Biochemist: The target is a GAF domain-containing protein from Paenibacillus, with this sequence: MKKIQELFDRLRTETGSDFVGIAVTDGSHRQGRWIGASGSQNDRYRHMVLKPGRGLAGTALLTARSVTGRAGSGPRASGSAECPLMLAEGLSSAAAVPIRHLGRMLGVLYVGMRQEHEYTSGSLTVLEARAETIGGQLRDGGFAGEPHRNHS

The starting design is a 69-residue minibinder: NSESEWEERVVIEVRRGDRLARLFIIRGEYYIMTLTGLRSPGPIKAEIERISKEEFERLLRILRRLKRQ

The two are predicted to dock like this:
Amino acid sequence: MKKIQELFDRLRTETGSDFVGIAVTDGSHRQGRWIGASGSQNDRYRHMVLKPGRGLAGTALLTARSVTGRAGSGPRASGSAECPLMLAEGLSSAAAVPIRHLGRMLGVLYVGMRQEHEYTSGSLTVLEARAETIGGQLRDGGFAGEPHRNHS
Amino acid sequence: NSESEWEERVVIEVRRGDRLARLFIIRGEYYIMTLTGLRSPGPIKAEIERISKEEFERLLRILRRLKRQ
Repeated sequence: MKKIQELFDRLRTETGSDFVGIAVTDGSHRQGRWIGASGSQNDRYRHMVLKPGRGLAGTALLTARSVTGRAGSGPRASGSAECPLMLAEGLSSAAAVPIRHLGRMLGVLYVGMRQEHEYTSGSLTVLEARAETIGGQLRDGGFAGEPHRNHS
Repeated sequence: NSESEWEERVVIEVRRGDRLARLFIIRGEYYIMTLTGLRSPGPIKAEIERISKEEFERLLRILRRLKRQ
């Protein structure tokens, strides 16, 4: 509900990012869905399926490791078209961080910028700590405002 | 059934130890993604670049040869 949106908004402010999103997976680690975001320009992320190995978030899901990425510069491209989420939100750089609780992966914390930016190792360490807290909050609070739909 | 024109269509990917290269297409545009740090501690780094069809075809031939080795 409103409380989970406040979490996303705080994360966006704290990280200084233009976009923050959280995706949650089922227990099989096969697919995930985006349960909310802050700084989104549209609702397309709500309909995206997070698949292992697809894009930055899918790579984080597949490897259980943090991933940083930058859109390369083409002569005419914004460089944001490389991942569906980066393309849909106009992001030029992003980081995807595993969300864990009690050693199990629950999803991915995703942050991004619409201008050139480097997510340093220091900022990733902070994001990883936040992702650990988020894992507990998602589990404990049962933030029902927008759990991913169980409908295919 | 490609309802999402945003869906990545992977043409080839080649992994060699610490690195991976992937050629893919989104909405008729050609891309390469390179991942580094796959076997190193710390974050995986991705470089994603939009490239011309000509460069894509050139890289595809190179990656096909590497995959056969």

Where do they meet?

Structural biologist: The binder's fourth strand pairs with the target through backbone hydrogen bonds, from binder Ile44, Ala46 and Ile48 to target Ser66, Thr68, Arg70 and Gly72. The preceding binder loop offers its backbone to target Arg65, while other parts of the binder reach target Arg54 and Glu82. All structures and effects here are computed predictions, with no binding measurements behind them.

Biochemist: Take Glu47Phe in the binder as the first trial. Good idea or bad idea for binding?

Structural biologist: Neither, really; predicted binding holds steady. Binder Glu47, on the fourth strand, forms a salt bridge with target Arg70. Phenylalanine instead rests against target Arg70 and Gly72, so the ring's contact may make up for the lost charge pair. The starting design remains the parent sequence, the best so far and the basis for the next change.

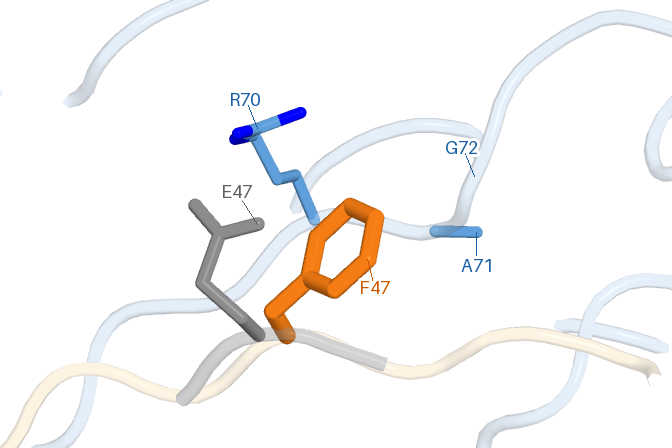
Glu47Phe, with the old side chain in gray, the new one in orange, and target Arg70, Ala71 and Gly72 in blue. In every panel, a dashed line is a polar contact in that particular model; the text counts only contacts that most of the models share.

Biochemist: Is Ala46Phe an upgrade?

Structural biologist: Yes, a large predicted upgrade. Binder Ala46 contributes only backbone bonds, to target Thr68 and Arg70. Phenylalanine keeps these and reaches target Gly55, Leu56 and Cys83, probably filling a hydrophobic space that a methyl group leaves open. The binder shifts, gaining a salt bridge from its Arg22 to target Glu82 and losing one from its Glu7 to target Lys51, among other adjustments. This becomes the parent sequence.

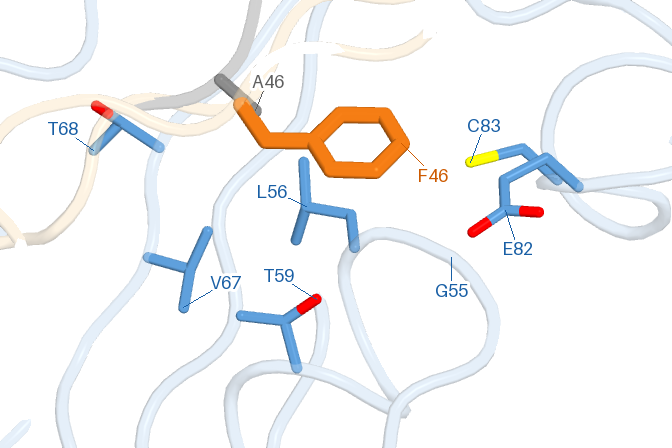
Ala46Phe beside target Gly55, Leu56, Thr59 and Cys83.

Biochemist: Is the effect of Glu5Asp on affinity positive, negative or null?

Structural biologist: Negative, in the prediction. Neither acid at this binder loop position makes lasting contact with the target. Binder Ile48 loses touch with target Ser78, but the contacts don't really explain the decline. Glu5 stays.

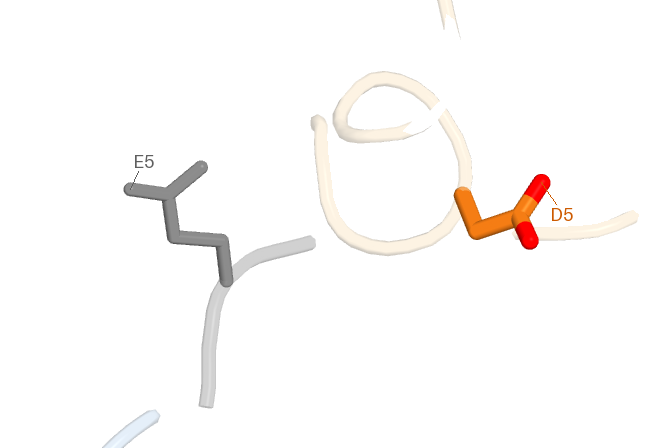
Glu5Asp, with the old binder laid onto the new pose and no target residue close enough to draw.

Biochemist: Is the variant combining Arg27Glu, Gly42Arg and Phe46Ala worth pursuing?

Structural biologist: No, it is predicted to bind far worse, and no reliable placement emerges. In the parent sequence, loop residue Arg27 has no steady partner, Gly42 bonds through its backbone to target Arg65, and Phe46 lies against target Leu56. Removing the helpful ring is a likely cause, and an arginine near target Arg65 could be repelled, but this trial cannot separate the changes. None is kept.

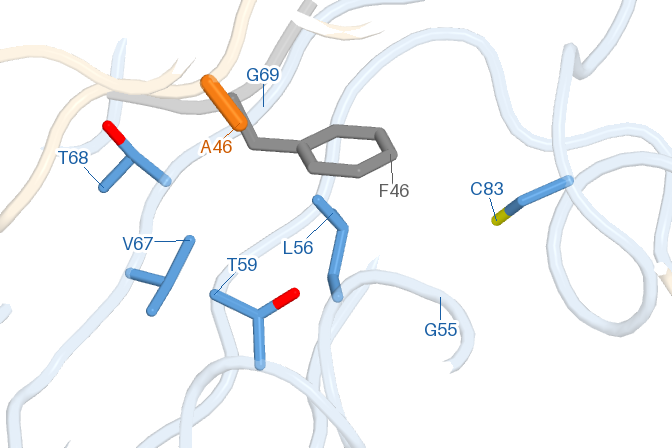
Phe46Ala with target Gly55, Leu56, Val67 and Cys83.

Biochemist: With Glu8Trp, would the binder hold the target more firmly?

Structural biologist: No, the model has it holding about as firmly as before. Binder Glu8 sits in a loop near the like charge of target Glu82. Tryptophan removes that pairing and leans on target Arg54 and Ala81. That looks favorable, yet brings no net gain, so the parent sequence stands.

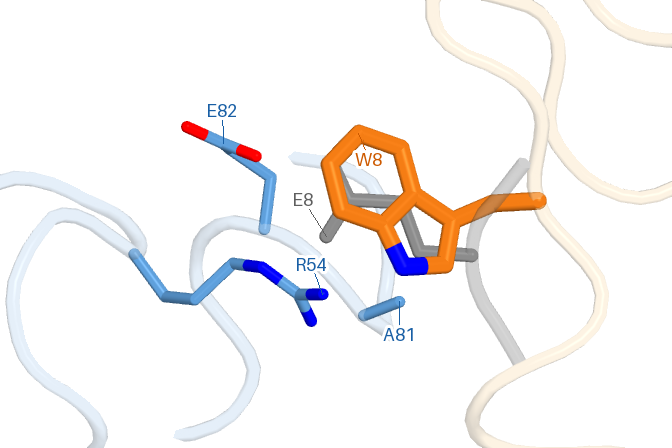
Glu8Trp near target Arg54, Ala81 and Glu82.

Biochemist: Which way do Ser4Glu, Phe24Ala and Glu47Ala together shift affinity?

Structural biologist: Downward; predicted affinity drops sharply. Binder loop position 4 has no stable contact either way. The alanines remove the contacts of binder Phe24, on the second strand, with target Glu82 and of binder Glu47 with target Arg70. The binder moves, and its Ile48 loses a backbone bond to target Arg70. Trimming these side chains may loosen the strand pairing, though no single change can be blamed. The variant is dropped.

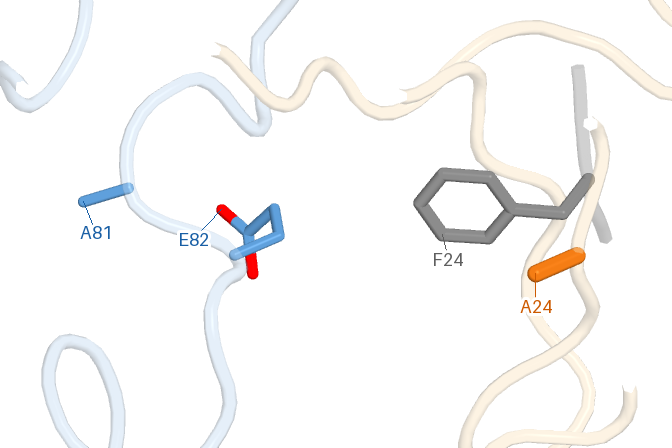
Phe24Ala beside target Ala81 and Glu82.

Biochemist: Ile26Ala, Met33Glu and Phe46Met: good idea or bad idea?

Structural biologist: Bad idea; modelled binding falls a long way. On the binder's second strand, Ala26 loses isoleucine's faint contact with target Ser80 and Ala81. On the third, Glu33 swaps a brush with target Glu82 for a salt bridge to target Arg54. Binder Met46 still meets target Gly55 and Leu56, with Thr59 replacing Cys83. But the pose shifts, and binder Leu35 and Ile44 leave target Thr59. New charge pairing apparently cannot offset the combined disruption, and the parent sequence stays.

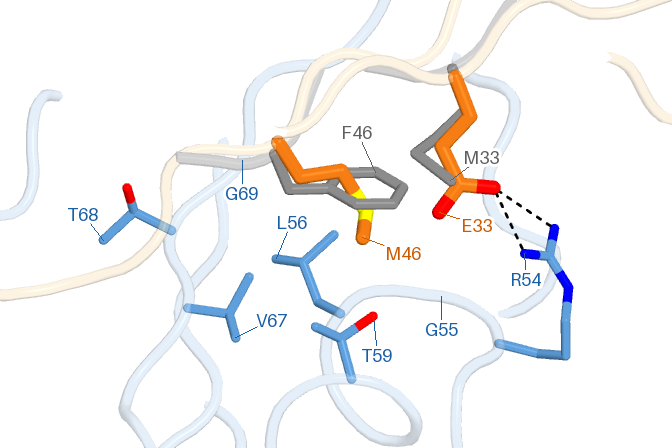
Phe46Met and Met33Glu with target Arg54, Gly55, Leu56 and Thr59.

Biochemist: Is Leu38Phe an upgrade?

Structural biologist: No, a large predicted downgrade. Either residue in this binder loop makes a backbone hydrogen bond to target Arg65, and the only loss is between binder Ile48 and target Ser78. The contacts leave so big a drop unexplained. Leu38 is retained.

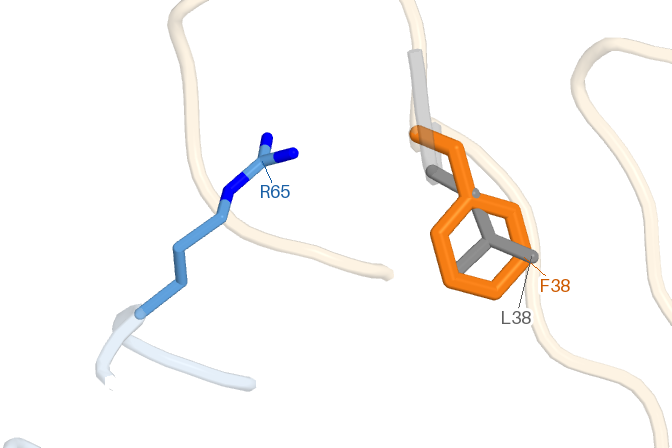
Leu38Phe next to target Arg65.

Biochemist: Is the effect of Arg22Tyr positive, negative or null?

Structural biologist: Strongly negative, as computed. From the second strand, binder Arg22 hydrogen-bonds to the backbone of target Gly53 and forms a salt bridge with target Glu82. With tyrosine, the model cannot place the binder with confidence. A rigid, neutral ring presumably cannot replace arginine's flexible reach and charged, hydrogen-donating tip. Arg22 stays.

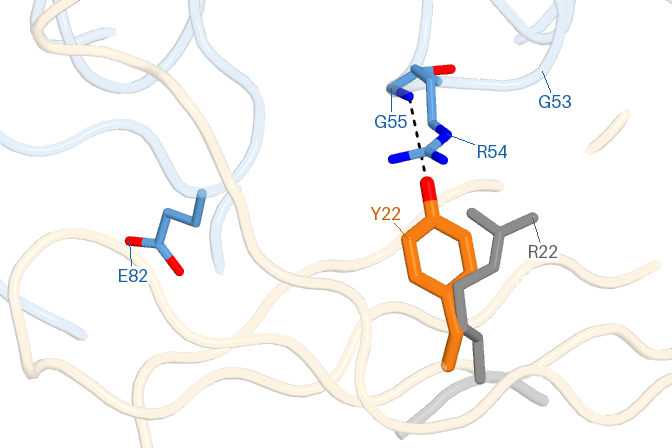
Arg22Tyr with target Gly53, Arg54, Gly55 and Glu82.

Biochemist: Is the Ser4Asp variant worth pursuing?

Structural biologist: Not for binding, which is predicted to be about the same. Neither residue at this binder loop position engages the target steadily, so the added charge seems to have no partner. The parent sequence is unchanged.

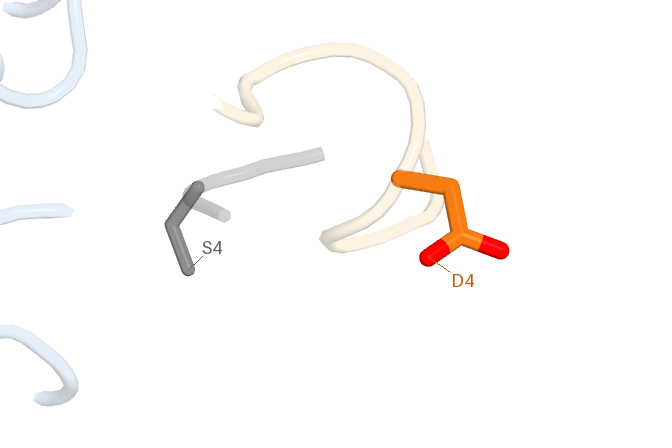
Ser4Asp, with the old binder superimposed on the new pose and no target residue near enough to show.

Biochemist: Would Phe24Lys, Ile26Trp and Ile44Asn give a firmer hold?

Structural biologist: No, a much weaker one is expected, with no dependable bound arrangement. In the parent sequence, Phe24 contacts target Glu82, Ile26 grazes target Ser80 and Ala81, and Ile44 nestles among target Thr59, Thr63, Arg65 and Val67. Making positions 24 and 44 polar while enlarging 26 could spoil the interface or the binder's own fold; each change's share is unknown. All are discarded.

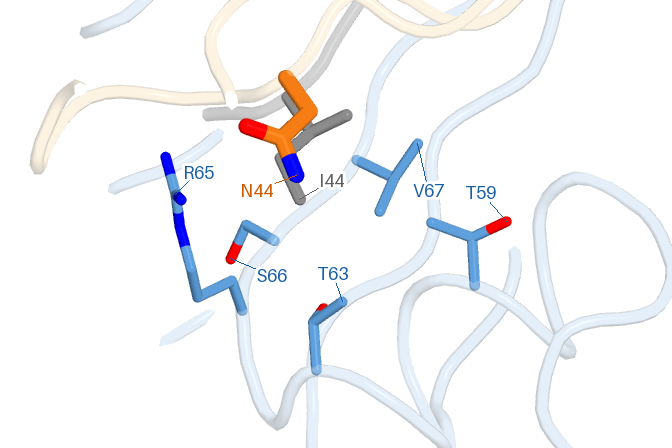
Ile44Asn, with the variant laid onto the earlier design's pose, among target Thr59, Thr63, Arg65 and Val67.

Biochemist: Predict the direction in which Ile26Lys shifts affinity.

Structural biologist: Downward; affinity is expected to drop. Where isoleucine only skims the target, lysine hydrogen-bonds to the backbone of target Ala81 and lies along target Glu82. However, binder Arg22 loses target Glu82, binder Ile44 loses target Thr59, and binder Ile48 loses its backbone bond to target Arg70. Those losses seem to outweigh the local gain, so Ile26 remains.

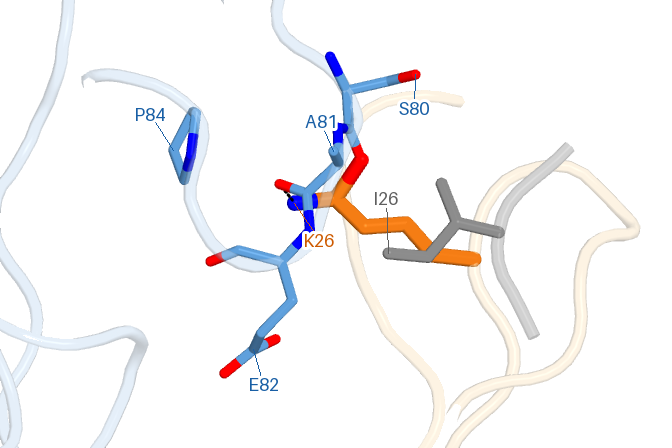
Ile26Lys near target Ser80, Ala81, Glu82 and Pro84.

Biochemist: And Phe46Glu: good idea or bad idea?

Structural biologist: Bad idea; predicted binding drops steeply. Glutamate keeps the backbone bonds and the contact with target Leu56, and hydrogen-bonds to target Thr59, but gives up target Gly55 and Cys83. The binder shifts, and its Arg22 and Phe24 lose target Glu82. One hydrogen bond probably cannot pay for putting a charge in this largely nonpolar spot. Phe46 is kept.

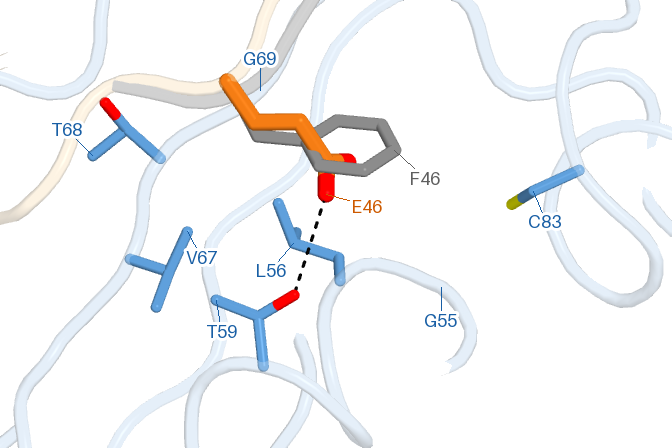
Phe46Glu with target Gly55, Leu56, Thr59 and Cys83.

Biochemist: Is the combination of Glu5Asp, Arg27Glu and Glu47Phe an upgrade?

Structural biologist: Yes, a predicted upgrade. In a shifted pose, binder Asp5 gains a salt bridge to target Arg54, while binder position 27 still has no steady partner. Binder Phe47 keeps contact with target Arg70 and adds target Gly72, which binder Glu49 also meets. The salt bridge from binder Arg22 to target Glu82 goes, so it appears dispensable. Singly, Glu5Asp is unfavorable and Glu47Phe is neutral in the starting design, and Arg27Glu is untested alone, so the credit belongs to the set. All three enter the parent sequence.

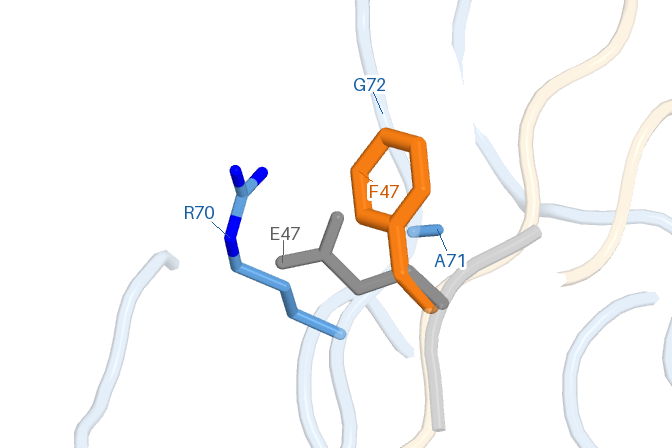
Glu47Phe alongside target Arg70, Ala71 and Gly72.

Biochemist: On that background, is Phe46Ala alone positive, negative or null?

Structural biologist: Negative by a wide margin, in the prediction. Binder Phe46 now sits against target Gly55, Leu56 and Gly69, and with alanine no trustworthy pose is found. This isolates the ring's contribution and suggests that it anchors the paired strand. The change is rejected.

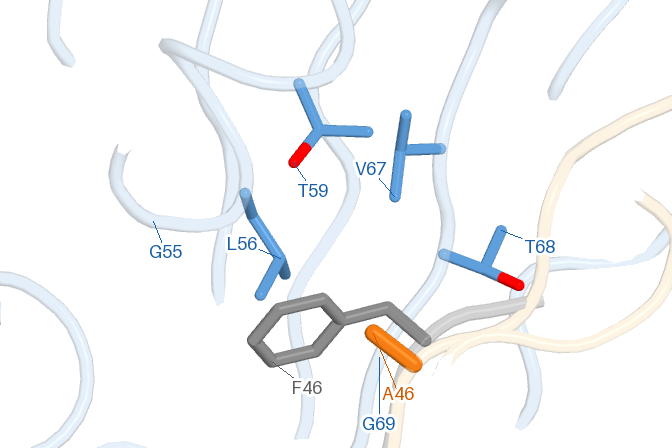
Phe46Ala beside target Gly55, Leu56 and Gly69.

Biochemist: Would Ile44Tyr make the binder hold on more firmly?

Structural biologist: No, far less firmly according to the model, which cannot settle on a placement. Binder Ile44 fits among target Thr59, Thr63, Arg65 and Val67 while its backbone pairs with target Ser66 and Thr68. Tyrosine is probably too long and too polar at its tip for that niche. Ile44 stays.

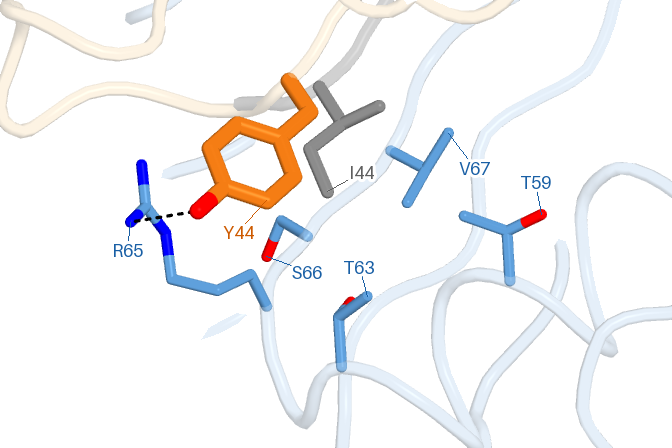
Ile44Tyr among target Thr59, Thr63, Arg65 and Val67.

Biochemist: In which direction does Phe46His move affinity?

Structural biologist: Downward, with a large predicted loss. Histidine preserves the backbone bonds and touches target Leu56, but no longer target Gly55 or Gly69. Binder Trp6 and Glu49 also lose their packing against target Glu82 and Gly72, respectively. A smaller, more polar ring seems a poor substitute, and the parent sequence keeps phenylalanine.

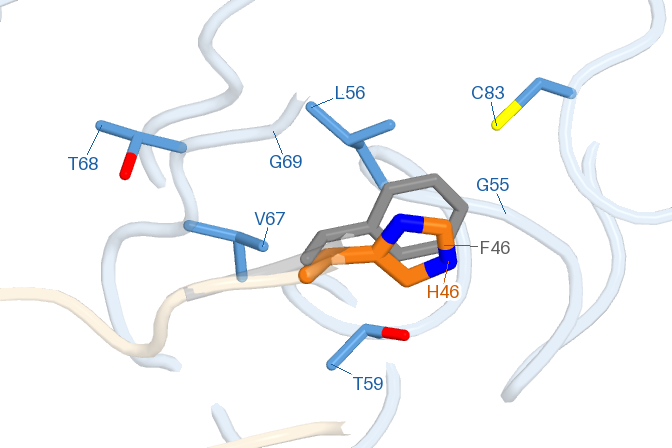
Phe46His with target Gly55, Leu56, Val67 and Gly69.

Biochemist: Is the Arg39Leu variant worth pursuing?

Structural biologist: Yes, it is predicted to bind better. Binder Arg39, in the loop before the fourth strand, only brushes target Arg65, and leucine makes no lasting contact. Removing a positive charge near that arginine may ease repulsion, though this is an inference. Elsewhere, binder Arg50 gains a hydrogen bond to the backbone of target Arg76, and binder Trp6 leaves target Pro84. The change is carried forward.

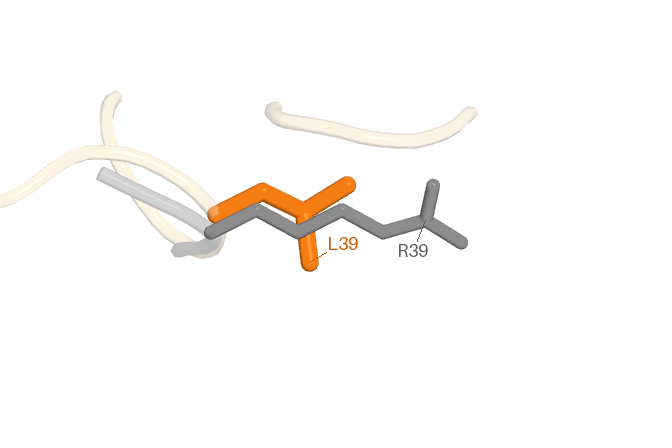
Arg39Leu, with no target residue close enough to draw.

Biochemist: Which design comes out best overall?

Structural biologist: The one carrying Glu5Asp, Arg27Glu, Arg39Leu, Ala46Phe and Glu47Phe. Its interface is modelled with confidence, and it is predicted to bind far better than the start. Its sequence is: NSESDWEERVVIEVRRGDRLARLFIIEGEYYIMTLTGLLSPGPIKFFIERISKEEFERLLRILRRLKRQ

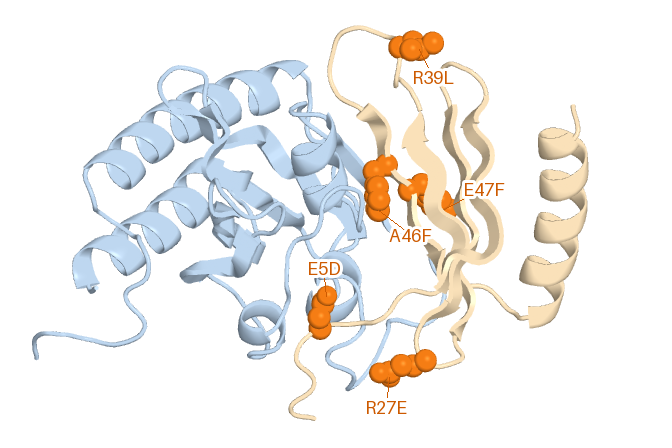
The whole final complex, with the target in pale blue, the binder in pale orange, and side chains that differ from the start as orange spheres.

Biochemist: So what does this target want from a binder?

Structural biologist: The predictions favor a strand paired with target Ser66 through Gly72, carrying well-fitted hydrophobic side chains: a compact isoleucine at binder position 44, phenylalanine at 46 against target Gly55 and Leu56, and isoleucine at 48. Binder position 47 accepts glutamate or phenylalanine. The preceding loop should present its backbone to target Arg65, with leucine preferred at binder positions 38 and 39.

Around that core, they favor binder Arg22 reaching the backbone of target Gly53. In the best design, binder Asp5 and Glu8 also pair with target Arg54, and binder Glu27 hydrogen-bonds to target Ser80, though none of these acids is shown to help alone.

They disfavor small or polar residues at binder position 46, tyrosine at 22 or 44, phenylalanine at 38 and lysine at 26. A new hydrogen bond or salt bridge appears to be a poor trade when it costs the packing and backbone pairing of the central strand.